A binder for this site has to cover greasy helical side chains while also satisfying the charged groups scattered among them. The target is a polymerase beta nucleotidyltransferase domain-containing protein from Gammaproteobacteria, and the binder is a nanobody, numbered sequentially along its chain. Every structure and outcome here comes from computational prediction and assessment of the interface, not from measurement.

Target: MNDPIINGLISLAQKDNDIAALWLYGSRAKGNFSAESDYDLAVLFNNRIADKLDSRLRPELLAIDWRSSFQNRKLELSILDVNQVMIPLAFNAINGKLLYSNDKGLRMCAEAIICSKAELDFKHNNL

Starting nanobody: DVQLVESGGGLVHPGGSLRLSCAASGRTSSIYSTGWFRQAPGKDREFVAAISWSGDDTYYADSVQGRFTISRDNDKNSVYLQMNSLKPEDTAVYYCAARDRRRSFSSGRIFAYWGRGTQVTVSS

Predicted complex (target, then binder):
């Protein structure tokens, strides 16, 4: 990816001590996109927030602060937490493009869990 | 350190408007995104709205989308919540809260600074 926005997002993730991994998914990850297409991002956090409300807000607050870090105020981006969304969405996200990872073990463990749960859901729905 | 003080609460009839203010003092350079929360008696704390550190982006709870507007005045170190079309279910104590720039995890919370709250009552 030779996208200045993607490079900026990687830099922001590198500066955040709480982020273990960053993925791009959706149309931009699939290569079927325009200049106006959204940036659909997924993050794996390396620490747990016990308060449920704070935990749910965490990716949303990250998104508004990340959008504010770019000169283009028309930038459309969204961020999900792979450990908090429904399994089909988490599975789709981790099968996008890995942009950044600073803890391979934690990331691979999270991916294995998501894949295992997605396989279980698929089998259940097909019975 | 950082202190947040809310003001602008009060009693208003349904359909009315109020504007809440959150003034920050102290080490205001440590403040990142800032938001409003509310809590009615006997209910859990509820997210209302948040605004980015620059003021350029916002996020709203579904229950207030289109009625409430959060804004920021960096010259005054203040964040505002314009509340229009108020309903009885908006009655609560409203709290201002802000993240620390470093995203500290030590307390198990993402909002490091909290105000004392201001009462909003929507009643006939």
């Amino acid at each position: 990816m030779n996208d200045p926005i993607i490079n900026g997002l990687i830099s922001l993730a590198q500066k955040d001590n709480d982020i273990a991994a960053l993925w791009l998914y959706g149309s931009r990850a699939k290569g079927n996109f325009s200049a106006e297409s959204d940036y659909d991002l997924a993050v794996l956090f390396n620490n747990r927030i016990a308060d449920k409300l704070d935990s749910r807000l965490r990716p949303e607050l990250l998104a508004i602060d990340w959008r504010s870090s770019f000169q283009n105020r028309k930038l459309e981006l969204s961020i999900l937490d792979v450990n908090q969304v429904m399994i089909p969405l988490a599975f789709n996200a981790i099968n996008g493009k890995l942009l950044y990872s600073n803890d391979k073990g934690l990331r691979m463990c999270a991916e294995a869990i998501i894949c295992s749960k997605a396989e279980l859901d698929f089998k259940h729905n097909n019975l | 350190d950082v202190q947040l003080v809310e003001s602008g609460g009060g009693l208003v009839h349904p359909g009315g408007s109020l504007r809440l203010s959150c003034a920050a003092s102290g080490r205001t350079s440590s403040i990142y995104s800032t938001g409003w929360f509310r809590q009615a008696p006997g209910k859990d704390r509820e997210f209302v709205a948040a605004i980015s550190w620059s003021g350029d982006d916002t996020y709203y709870a579904d229950s207030v989308q289109g009625r409430f507007t959060i804004s920021r005045d960096n010259d005054k170190n203040s964040v505002y919540l314009q509340m229009n079309s108020l309903k009885p279910e908006d009655t609560a104590v409203y709290y201002c809260a802000a993240r620390d720039r470093r995203r500290s995890f030590s307390s198990g919370r993402i909002f490091a600074y909290w105000g004392r709250g201001t009462q909003v009552t929507v009643s006939s």

The target's helices present Leu53, Leu57, Leu61 and Ile64 alongside Asp54, Arg58, Asp65 and Arg67, while its loops add Asp18, Ile49 and Asp51. Each mutant is built from and compared with the incumbent, the best design so far.

## Mutant 1

Q: Does S33R weaken predicted binding?

A: Yes, greatly. The binder's Ser33, in CDR1, hydrogen-bonds to target Asp65. Arginine could in principle pair with that acid, but the mutant has no reliable pose, which suggests too little room for a long side chain.

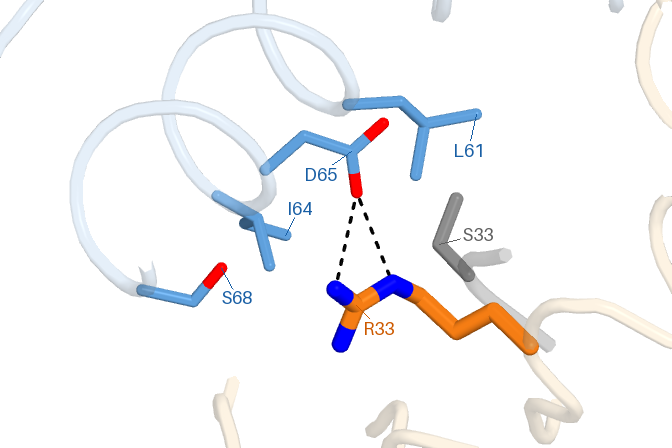
S33R near target Leu61, Ile64, Asp65 and Ser68, with the old side chain gray, the new one orange and target residues blue. Here and below, any dashes link polar atoms that lie close in one sampled model; the description keeps to bonds found in a majority of the models.

## Mutant 2

Q: Is S33N with R103A and G108S predicted to outperform the incumbent?

A: No, it falls far short. Beyond the Ser33 hydrogen bond, these edits affect only light CDR3 contacts: Arg103 with target Asp18, and Gly108 with target Ile49, Ala50 and Asp51. No dependable complex emerges, and the blame cannot be assigned to one edit.

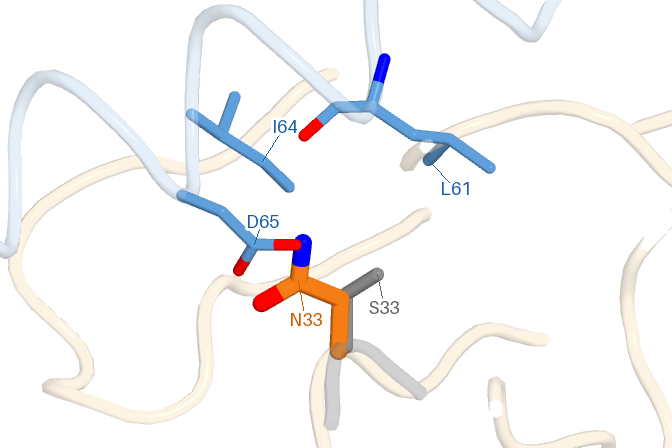
S33N, overlaid on the earlier pose, beside target Leu61, Ile64 and Asp65.

## Mutant 3

Q: With T58Y and R109K, is modelled binding stronger or weaker?

A: Neither; it is about equal. Binder position 58, in CDR2, only grazes target Ile64 with either side chain. In CDR3, Arg109 rests against target Asp51, whereas lysine brushes Ile49, Asp51 and Asp54. Keeping a positive charge near these acids may be enough.

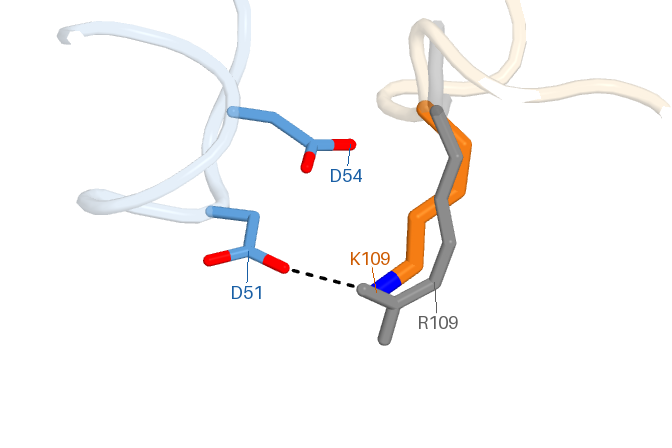
R109K with target Asp51 and Asp54.

## Mutant 4

Q: Do S33F, S52R and R103W make a weaker binder in the model?

A: Yes, much weaker, with no trustworthy pose. The binder's Ser52, in CDR2, lies against target Ile64 and Asp65 and hydrogen-bonds to Ser68. Replacing both it and Ser33 with large residues plausibly crowds the helix, though the tryptophan at 103 may also contribute.

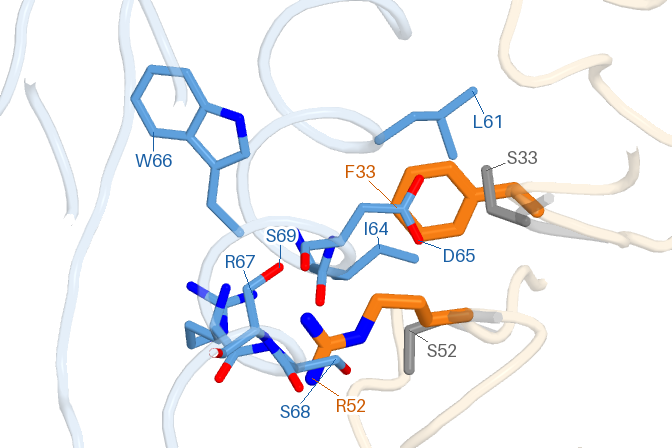
S52R and S33F, overlaid on the earlier pose, near target Leu61, Ile64, Asp65 and Ser68.

## Mutant 5

Q: Is S33Y expected to beat the incumbent?

A: No, it does far worse. Tyrosine keeps a hydroxyl but carries it at the end of a large ring, and the model finds no convincing placement. The binder's hydrogen bond to target Asp65 seems to need a compact donor here.

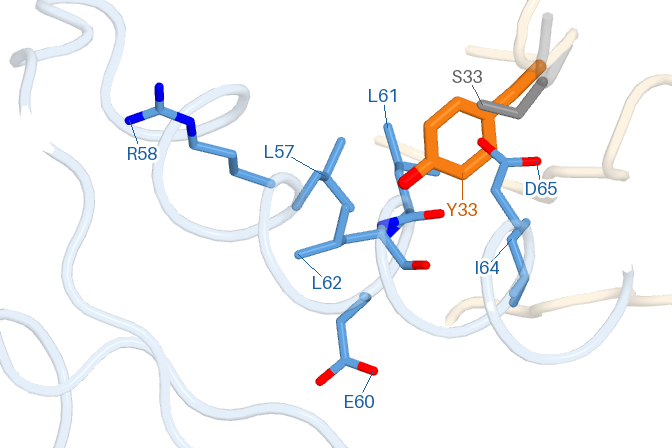
S33Y, overlaid on the earlier pose, near target Leu61, Ile64 and Asp65.

## Mutant 6

Q: For T58S with F105Q, which word fits predicted binding: stronger or weaker?

A: Stronger. In CDR3, Phe105 lies against target Asn47 and Ile49, while glutamine instead hydrogen-bonds to target Arg58. The binder's Ser58 skims Ile64 just as threonine does. The new polar contact is a plausible cause, but neither edit is tested alone. Both carry forward in the new incumbent.

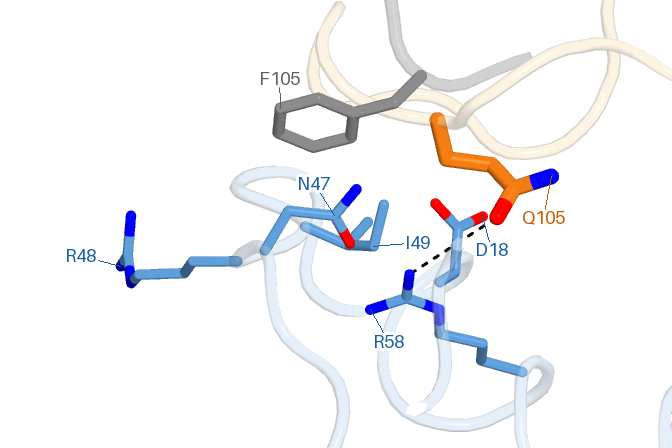
F105Q among target Asp18, Asn47, Ile49 and Arg58.

## Mutant 7

Q: Is computed binding weaker with Y32F and S52V?

A: Yes, by a wide margin. The binder's Tyr32, in CDR1, leans on target Asp65, and Ser52 hydrogen-bonds to target Ser68. Both edits remove a hydroxyl beside this polar stretch of helix, and no credible pose remains. Either loss could be responsible, as could valine's branching.

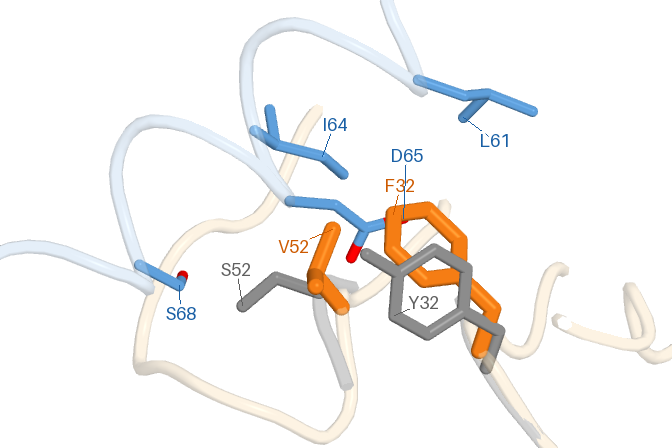
S52V and Y32F, overlaid on the earlier pose, near target Ile64, Asp65 and Ser68.

## Mutant 8

Q: Does R99H with I110K outperform the incumbent in the prediction?

A: No, it underperforms badly and docks unreliably. In CDR3, Arg99 forms a salt bridge with target Asp65, which shorter, mostly neutral histidine is unlikely to preserve. Ile110 nestles against target Ile49, Asp54, Leu57 and Arg58, and lysine there might be repelled by Arg58. The two effects cannot be separated.

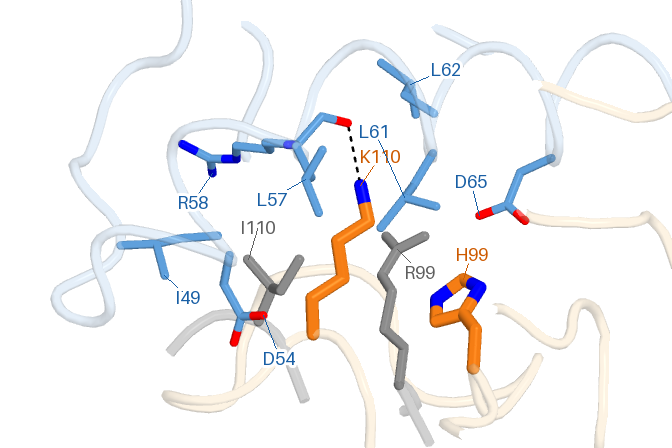
I110K and R99H with target Ile49, Asp54, Arg58, Leu61 and Asp65.

## Mutant 9

Q: Should D57E be called stronger or weaker in predicted binding?

A: Neither; the two are level. The binder's Asp57, in CDR2, sits against target Ile64 and Arg67. Glutamate adds contact with Ser68 and a salt bridge to Arg67, but binder Ser52 and Trp53 lose contacts with Asp65. Gain and loss may cancel.

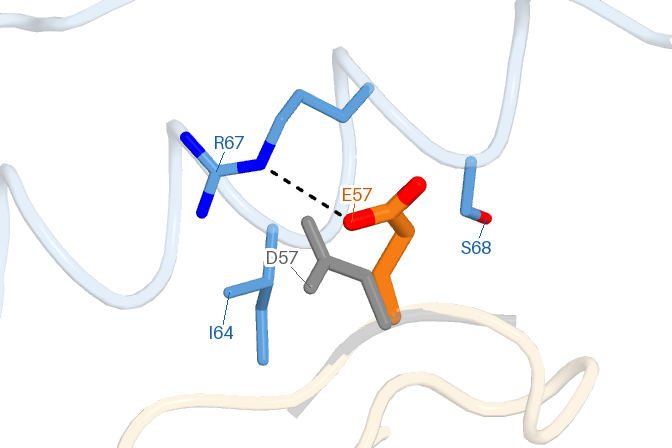
D57E with target Ile64, Arg67 and Ser68.

## Mutant 10

Q: Do S33T and S104A weaken modelled binding?

A: No, it is equivalent. Threonine keeps the hydrogen bond to target Asp65 and adds packing against Leu61 and Asp65, consistent with position 33 accepting a small hydroxyl residue. In CDR3, alanine gives up the hydrogen bond from Ser104 to target Asp18. Neither edit is kept.

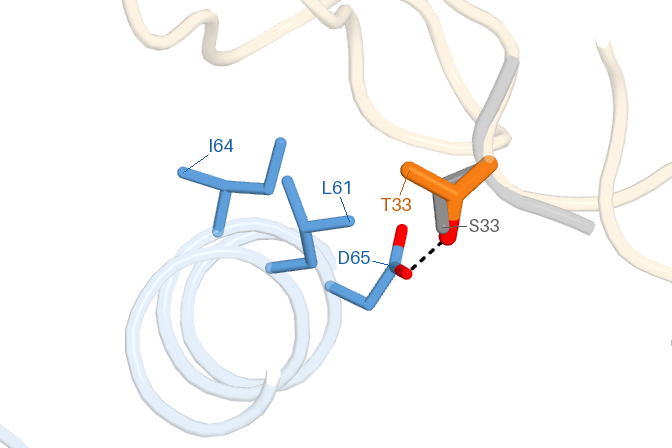
S33T with target Leu61, Ile64 and Asp65.

## Mutant 11

Q: Are R109N, I110L and F111I together predicted to improve on the incumbent?

A: No, they are far worse, leaving the pose uncertain. These CDR3 edits remove the salt bridge from Arg109 to target Asp51, reshape the side chain beside target Ile49 and Asp54, and take the Phe111 ring off target Leu61. Disturbing the whole segment probably unseats the loop, but no single cause is isolated.

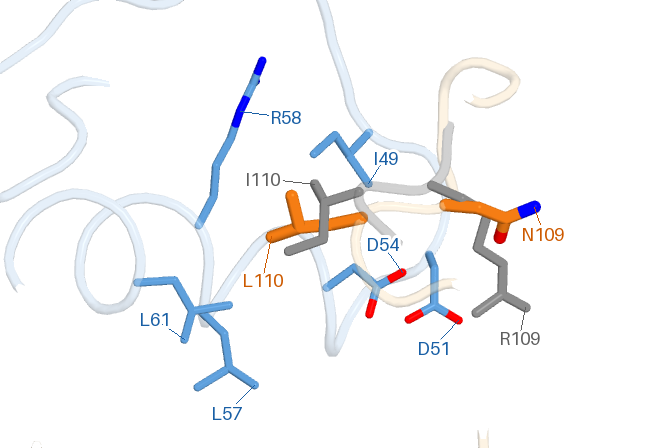
I110L and R109N with target Ile49, Asp51, Asp54 and Leu61.

## Mutant 12

Q: Does the model make D57S stronger or weaker?

A: Stronger. Serine retains the packing against target Ile64 and Arg67 and adds a hydrogen bond to Arg67, although binder Trp53 loses one to the backbone of Asp65. Since glutamate brings no net gain, a small polar group may suit this spot better than a charge. This mutant becomes the incumbent.

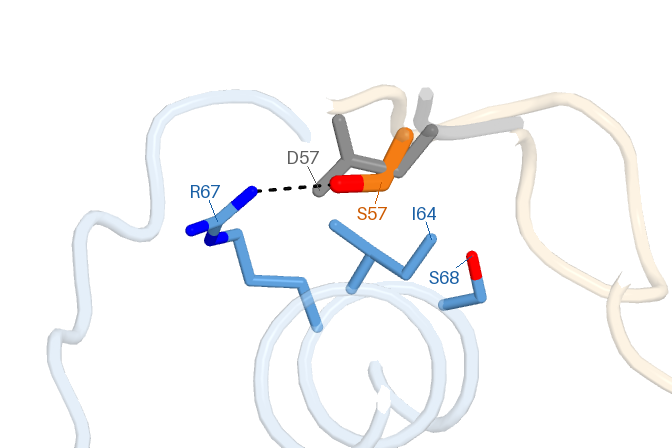
D57S with target Ile64, Arg67 and Ser68.

## Mutant 13

Q: Is S104N a weaker binder by prediction?

A: No, it is about the same. The binder's Ser104 hydrogen-bonds to target Asp18, whereas asparagine hardly reaches it. As with the alanine version, losing this bond appears to cost little. The incumbent stays.

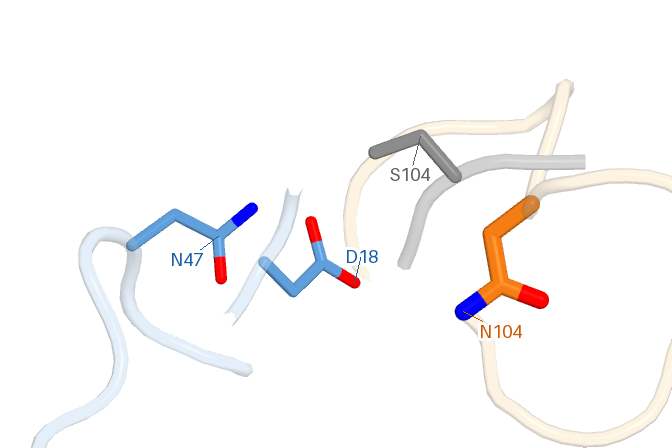
S104N with target Asp18 and Asn47.

## Mutant 14

Q: Does W53F surpass the incumbent in computed binding?

A: No, it is on par. The binder's Trp53, in CDR2, contacts target Asp65 through packing and a backbone hydrogen bond, while phenylalanine makes no consistent contact. Those interactions seem dispensable, and the edit is not adopted.

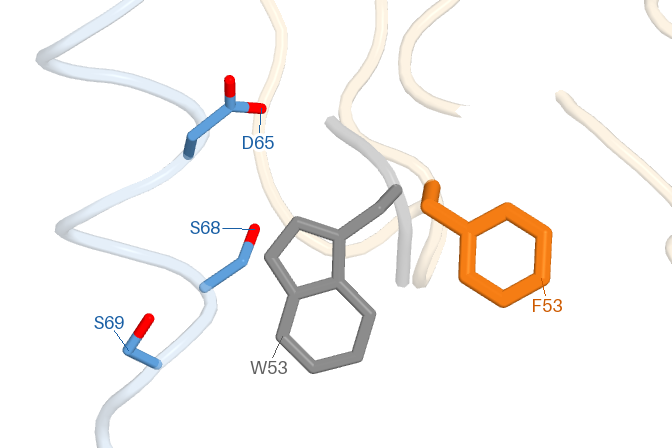
W53F with target Asp65, Ser68 and Ser69.

## Mutant 15

Q: With S104N, Q105Y and I110D, is expected binding stronger or weaker?

A: Stronger. The binder's Tyr105 trades a backbone hydrogen bond to target Asp18 for packing across Asn47, Ile49 and Arg58. Asp110 keeps isoleucine's contacts with target Ile49 and Asp54, including the backbone hydrogen bond, but leaves Arg58 and Leu61. Nearby, binder Arg99 now reaches Leu61 and the Phe111 backbone bonds to Asp54, while Arg109 loses a salt bridge to Asp54.

Asn104 makes no lasting contact and is neutral alone, so the gain probably comes from one or both of the other edits. All three enter the incumbent.

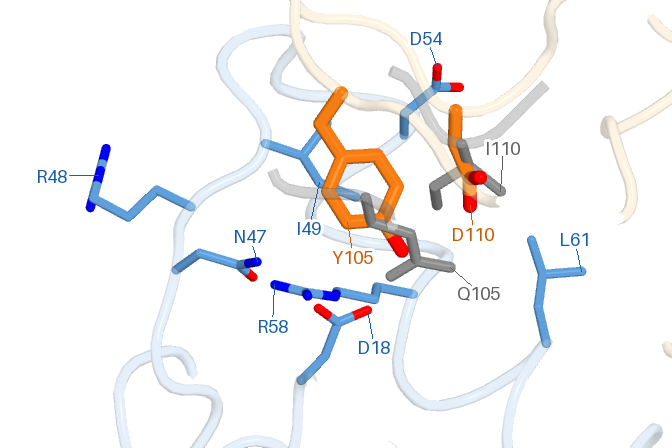
I110D and Q105Y with target Asn47, Ile49, Asp54, Arg58 and Leu61.

## Mutant 16

Q: Does R99L weaken predicted binding?

A: Yes, severely. The binder's Arg99 both lies against target Leu61 and forms a salt bridge with Asp65. Leucine offers only a greasy surface, and no reliable complex forms, suggesting that the charge or reach of arginine matters.

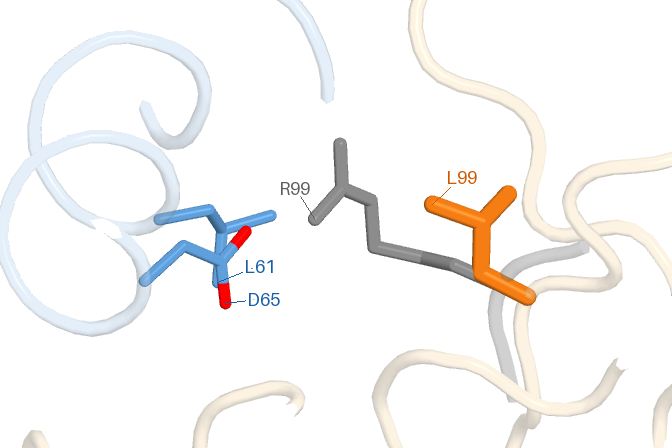
R99L, overlaid on the earlier pose, beside target Leu61 and Asp65.

## What the predictions favor

The best design is mutant 15, which differs from the start by D57S, T58S, S104N, F105Y and I110D. Its predicted binding is far better than the starting nanobody's, and its interface is modelled with confidence.

Final nanobody: DVQLVESGGGLVHPGGSLRLSCAASGRTSSIYSTGWFRQAPGKDREFVAAISWSGDSSYYADSVQGRFTISRDNDKNSVYLQMNSLKPEDTAVYYCAARDRRRNYSSGRDFAYWGRGTQVTVSS

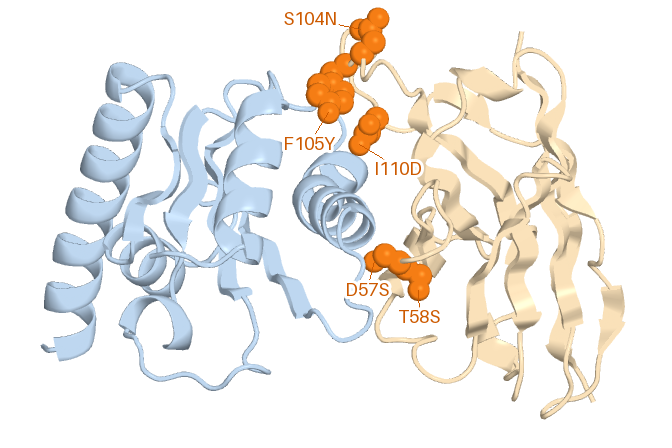
The final complex, with the target pale blue, the binder pale orange and side chains that differ from the start as orange spheres.

The predictions favor a close polar fit around target Asp65, with a small hydroxyl residue at binder position 33 and arginine at 99. In CDR2, they favor keeping Ser52 against target Ser68 and placing serine at 57 beside target Arg67.

In the best design, binder Tyr105 covers target Asn47, Ile49 and Arg58, Arg109 pairs with target Asp51, and the backbones of Asp110 and Phe111 hold target Asp54. Binder Phe37, Phe47 and Phe111 cover the target's leucines, though none is tested alone. Binder positions 53, 58 and 104 appear more forgiving.

The clearest things to avoid are bulk at binder position 33 and a hydrophobic replacement for Arg99. Changing Ser52, or reworking positions 109 to 111 all at once, also looks risky, although that evidence comes only from combined edits.